# Design review: a minibinder for an IclR family regulator

The target is an IclR family transcriptional regulator domain-containing protein from Burkholderiales.

Target sequence: MQLDRAQVEEAILETRQHGISRTIGQPIPGINAFCAPVFDSAGNLVLGITCMGPEATFDNDWNGRVASPLRACAVEVSRRLGYLEAT

Starting binder: SLLDVILELIRNPGEEPRRYRDPNGNTILIEVLDVKEDNPPPVFDPDDPNMFIIRIFRVTSLEDFLRALLGGQQ

All structures and binding effects described here are computed predictions, not experimental measurements.

## 1. F57M/L66Q

Under F57M/L66Q, predicted affinity for the target holds about steady. In binder strand 3, M57 keeps the backbone hydrogen bond to target G48. In helix 2, Q66 lies against target A11 and I12 as leucine does, and adds hydrogen bonds to target T15 and S21. These may only repay the cost of taking an amide out of water. The starting binder remains the reference, the best design so far, on which each candidate is built.

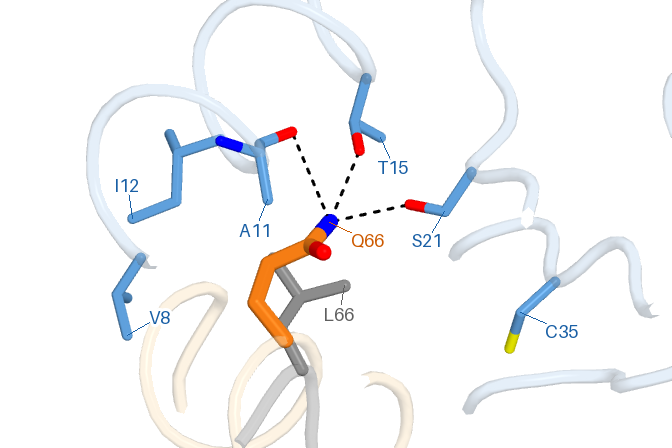
L66Q beside target A11, I12, T15 and S21, with the old side chain gray, the new one orange and target residues blue. Each close-up shows one of several predicted models, with close polar atoms joined by dashes; a bond that most other predictions lack is treated as absent in the text.

## 2. I53L/R67K

I53L/R67K in the binder is expected to leave affinity essentially intact. In strand 3, L53 retains both the backbone pairing and the packing with target M52. In helix 2, K67 still touches target V8 and avoids arginine's close approach to the positively charged target R5, without evident net benefit. Neither change is kept.

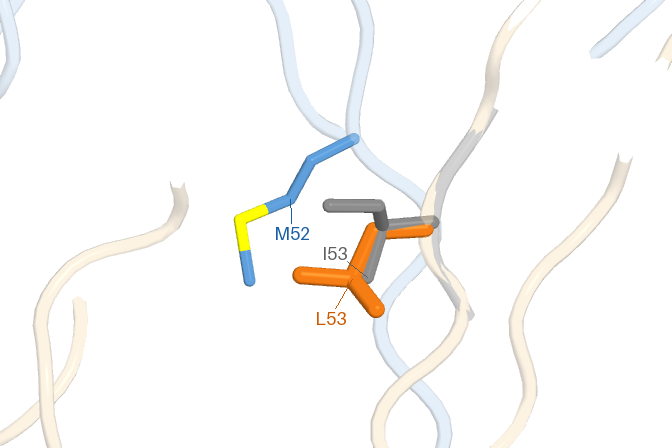
I53L beside target M52.

## 3. I53L/Q73Y

Carrying I53L/Q73Y, the binder is about unchanged from the reference in modelled binding. Leucine again stands in for isoleucine against target M52. Near the binder's C-terminus, Q73 only grazes target I28, and the larger tyrosine finds no consistent partner. The reference stays.

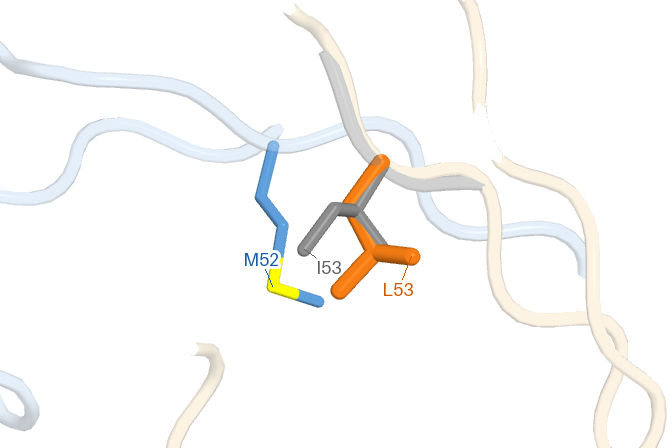
I53L with target M52.

## 4. V59I/L70Q

The predicted interface for V59I/L70Q is far better than that of the reference. In the loop after strand 3, I59 keeps valine's contacts with target L45 and L47 and its backbone bond to target V46, and now packs against V46 too. An extra carbon plausibly fills this hydrophobic patch better.

In helix 2, position 70 moves from target L3 to P27, while binder F65 gains target S21 and A36. This comparison cannot divide the credit between the changes, and both enter the new reference.

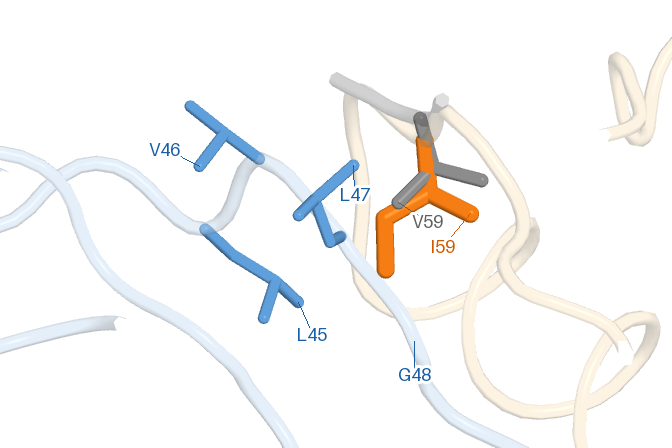
V59I against target L45, V46, L47 and G48.

## 5. F57L/A68V

According to the prediction, F57L/A68V makes the binder far worse at holding the target. Binder L57 still pairs with target G48 but lacks the ring's contact with target T50. Binder V68 touches target C35 and gives up alanine's backbone hydrogen bond to T50. Both changes thus cost an interaction with the same residue, which may explain the drop. Neither is kept.

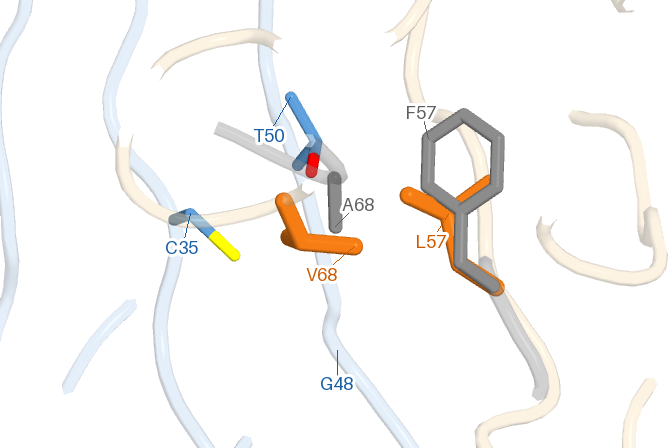
F57L/A68V near target C35, G48 and T50.

## 6. L3Y/F44L

At a glance, L3Y/F44L seems to hurt predicted binding badly. The binder's loop residue F44 spans target I31, M52, G53 and P54, whereas leucine reaches only I31 and P54. In helix 1, Y3 loses leucine's packing against target E76 and just brushes target C73. Poorer coverage at either site could be responsible, and the reference stands.

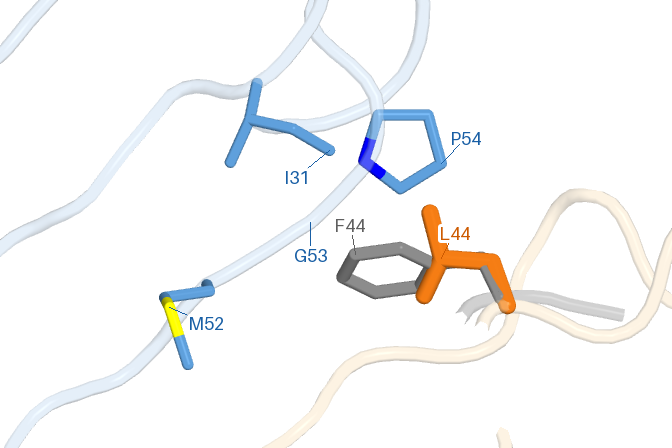
F44L beside target I31, M52, G53 and P54.

## 7. L3E/L7Q

Under L3E/L7Q, computed affinity goes down sharply. Both helix 1 positions stay in contact, E3 with target C73 and E76, and Q7 with target R80. Binder D4 even gains a salt bridge to R80. The cost may lie in chemistry: polar groups replace two hydrophobic side chains, and one puts a negative charge near target E76. The candidate is dropped.

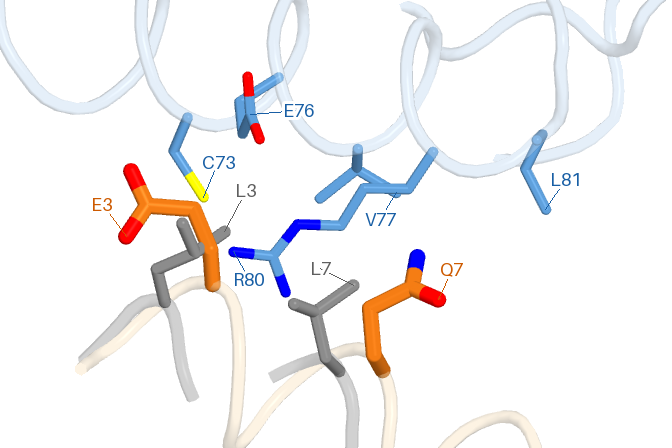
L3E/L7Q facing target C73, E76, V77 and R80.

## 8. T60Y/F65W

T60Y/F65W is expected to lower affinity for the target. In helix 2, F65 sits among target S21, C35, A36, P37 and L45. Tryptophan trades S21 for target G48, suggesting that the bulkier ring must sit differently. In the binder's loop, Y60 loses threonine's marginal contact with target L45. The reference is retained.

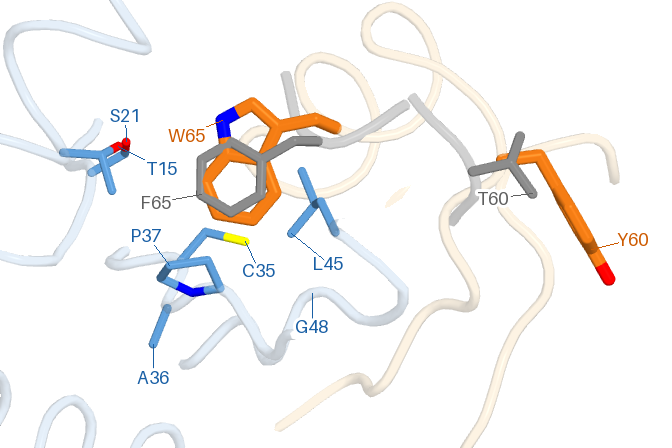
T60Y/F65W with target S21, C35, A36, P37, L45 and G48.

## 9. E37D/I59V

Carrying E37D/I59V, the binder is impaired in predicted binding relative to the reference. Binder position 37 has no stable target contact with either side chain, so the return to valine at 59 is the likelier cause. V59 still meets target L45, V46 and L47, though perhaps less snugly, and binder F65 loses target S21. The reference keeps I59.

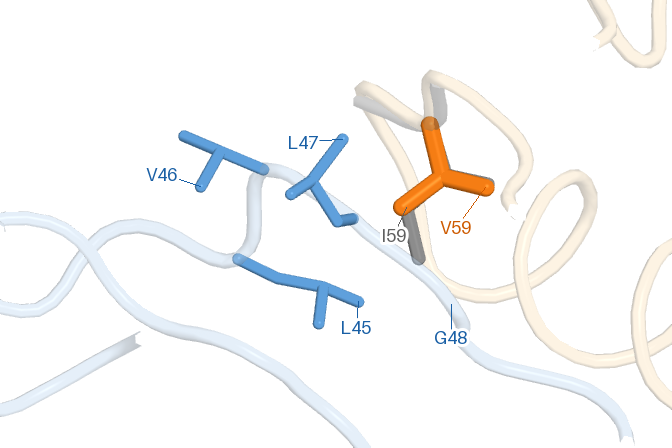
I59V against target L45, V46 and L47.

## 10. I53V/I59V

The modelled interface for I53V/I59V is far worse than the reference's. Each change removes one carbon. Binder V53 preserves the interactions with target M52, while V59 keeps its backbone bond to target V46 but no longer packs against it. The hydrogen bond from binder A68 to target T50 also disappears. Trimming both sites may loosen the fit beyond their immediate neighbours. Neither change is kept.

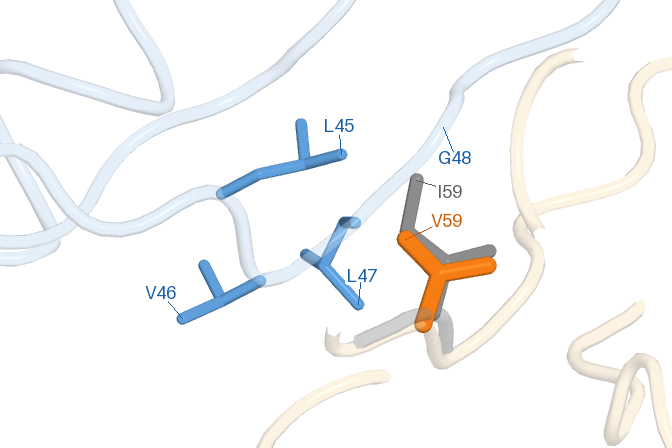
I59V alongside target L45 through G48.

## 11. M51I/F65V

The prediction has M51I/F65V making the binder far worse at holding the target. Of the target residues surrounding binder F65, valine reaches only C35, leaving S21, A36, P37 and L45. Binder position 51 merely skims target P54 before and after, so an underfilled pocket at 65 is the more plausible explanation. The reference stands.

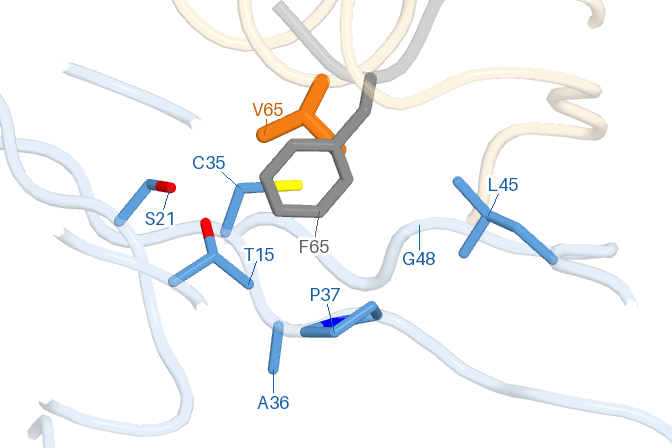
F65V among target S21, C35, A36, P37 and L45.

## 12. L7I/N26Q

On a quick reading, L7I/N26Q seems to hurt computed binding. Binder I7 packs against target R80 just as leucine does, and Q26 in strand 2 loses only a faint contact with target R65. These contacts do not explain the decline, and the candidate is set aside.

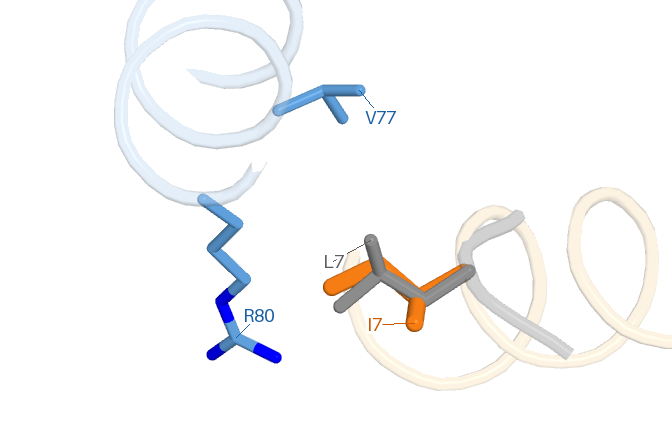
L7I near target V77 and R80.

## 13. F52L/Q70L

Under F52L/Q70L, predicted affinity goes down. Binder L52 keeps target F58 and adds C51, while binder L70 keeps target P27 and adds M1 and L3. Elsewhere, however, binder I56 loses target I49, L66 loses target Q7, and A68 loses its bond to target T50. The local gains may come at the expense of the wider fit. Neither change is adopted.

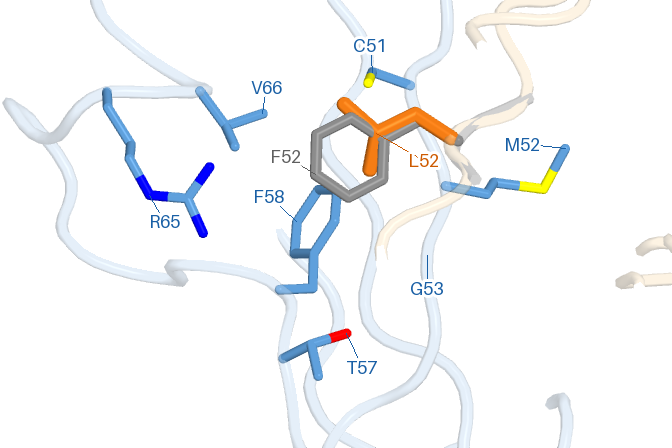
F52L near target C51, G53, T57 and F58.

## 14. I59T/L62N

I59T/L62N in the binder is expected to lower affinity greatly. T59 keeps the backbone bond to target V46 but loses the packing there, and brings a hydroxyl to the hydrophobic patch of target L45 and L47. In helix 2, N62 still touches target I12. Position 59 is the stronger suspect, although the pair does not isolate it. The reference stays.

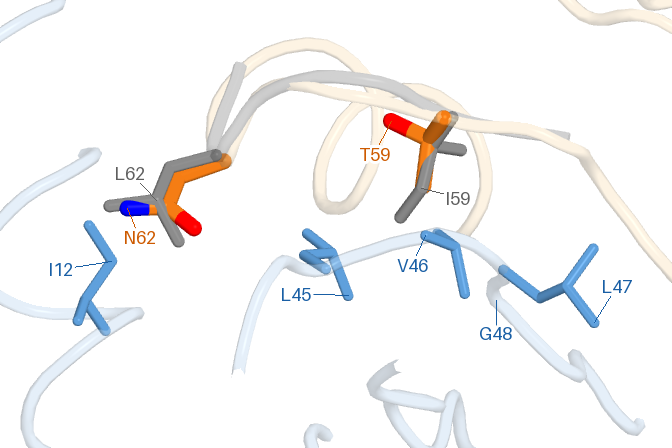
I59T/L62N with target I12, L45, V46 and L47.

## 15. I54Q/E63G

Carrying I54Q/E63G, the binder is weaker than the reference in modelled binding. In strand 3, position 54 switches from target C51 to I49, setting an amide beside a hydrophobic residue. Binder position 63 hardly reaches target L3 in either form, but glycine could destabilize helix 2. Either effect might matter, and both changes are dropped.

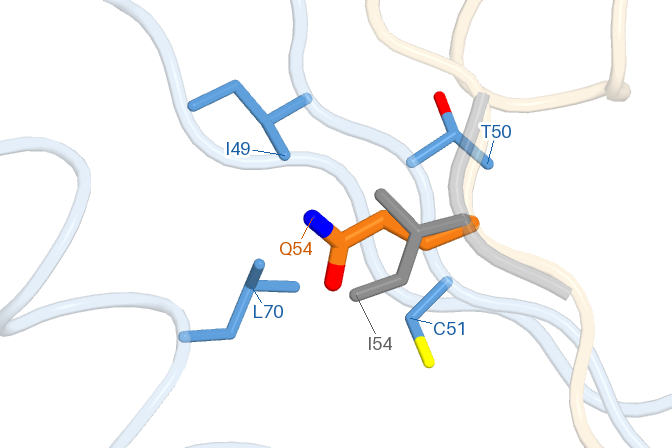
I54Q beside target I49, T50 and C51.

## 16. F52Q/L62D

The predicted interface for F52Q/L62D is better than that of the reference. Binder Q52 keeps target F58 and adds C51, while D62 retains leucine's contact with target I12. The contacts leave the gain unexplained, since L52 reaches the same partners in candidate 13. Neither position appears to require a hydrophobic side chain. Both changes pass into the new reference.

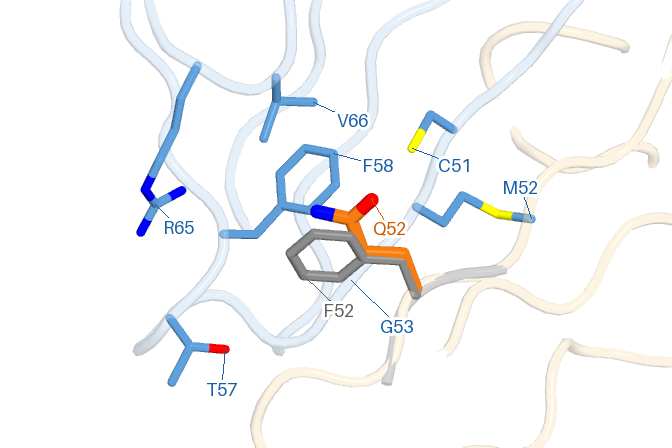
F52Q near target C51, G53, T57 and F58.

## 17. Q52V/F65A

According to the prediction, Q52V/F65A leaves the binder far worse at holding the target. Binder V52 keeps glutamine's partners, target C51 and F58. Binder A65 touches only target I12, giving up the ring's contacts with target T15, S21, C35, A36 and P37. As with valine at 65, a vacated pocket is the probable cause. The reference is retained.

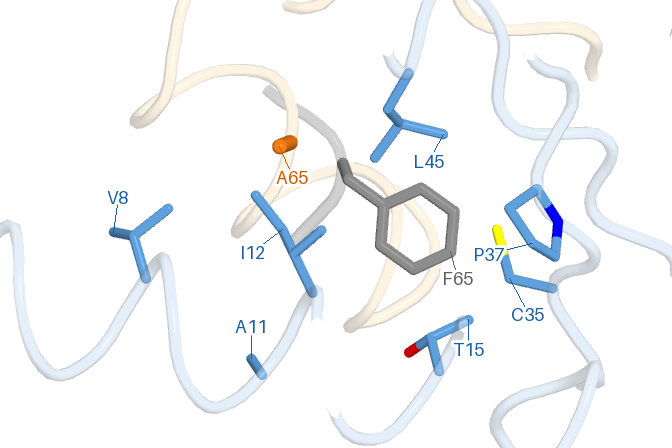
F65A among target I12, T15, C35 and P37.

## 18. E37D/I59V

A second look at E37D/I59V, now on the reference bearing Q52 and D62, suggests a large loss of predicted binding. Binder D37 makes no lasting target contact, and V59 keeps target L45, V46 and L47 along with its backbone bond. The contacts do not account for the size of the drop, but the repeated direction supports a preference for isoleucine at 59. Neither change is kept.

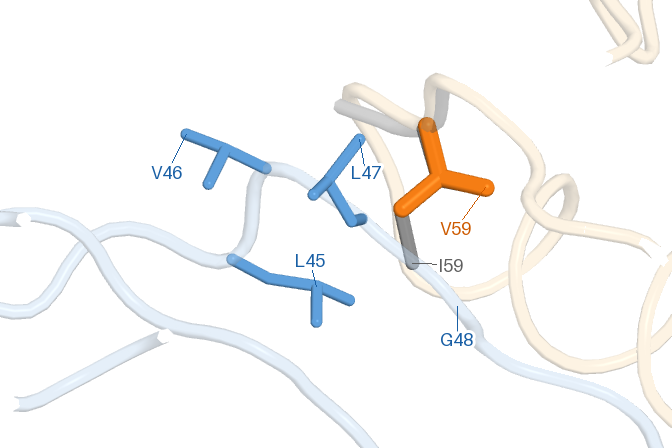
I59V with target L45, V46, L47 and G48.

## 19. I10V/F57I

Under I10V/F57I, computed affinity falls. In helix 1, the shorter V10 holds target L47 but no longer reaches V77. Binder I57 keeps its backbone bond to target G48 and, like leucine before it, loses target T50. Either loss of packing could contribute, and the reference stands.

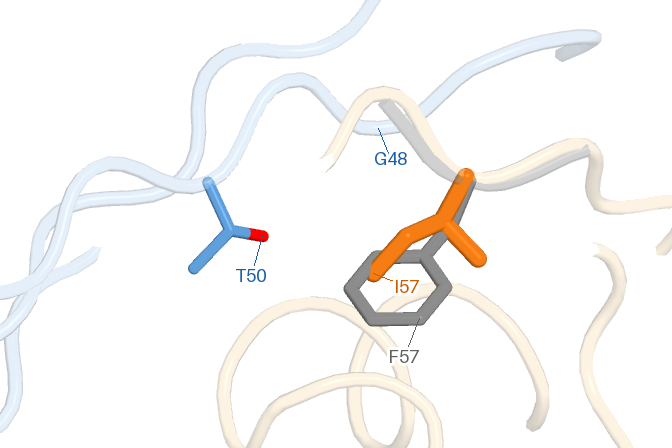
F57I beside target G48 and T50.

## The resulting design and what the target wants

The best design is candidate 16, which carries F52Q/V59I/L62D/L70Q relative to the start. It is predicted to bind far better than the starting binder, with a confidently modelled interface.

Final sequence: SLLDVILELIRNPGEEPRRYRDPNGNTILIEVLDVKEDNPPPVFDPDDPNMQIIRIFRITSDEDFLRALQGGQQ

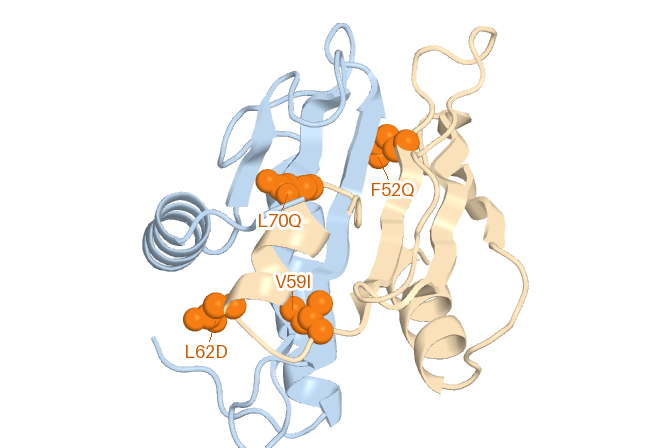
The whole final complex, with the target pale blue, the binder pale orange and side chains that differ from the start as orange spheres.

The predictions favor a binder that pairs its backbone with a target strand, through binder positions 53, 55, 57 and 59 to target M52, T50, G48 and V46. Those bonds persist in many weaker candidates, so side-chain fit appears to make the difference. Because changes come in pairs, preferences at single positions are inferences.

The best-supported choices are isoleucine at binder 59, against target L45 through L47, and phenylalanine at binder 65, in the pocket around target C35, A36 and P37. Candidates with valine or threonine at 59 fare worse, as do those with alanine, valine or tryptophan at 65.

Around these anchors, the predictions favor keeping binder F44 over target I31 and M52 through P54, a hydrophobic I54 by target C51, and F57 and the small A68 by target T50. Binder L3, L7 and I10 supply aliphatic packing along the target helix from C73 to R80. Methionine at 57 appears tolerated in the starting binder, as does leucine at 53, and polar residues suit binder positions 52, 62 and 70. The changes to avoid are those that shrink the anchors, enlarge the ring at 65, or put polar groups on the contact face of helix 1.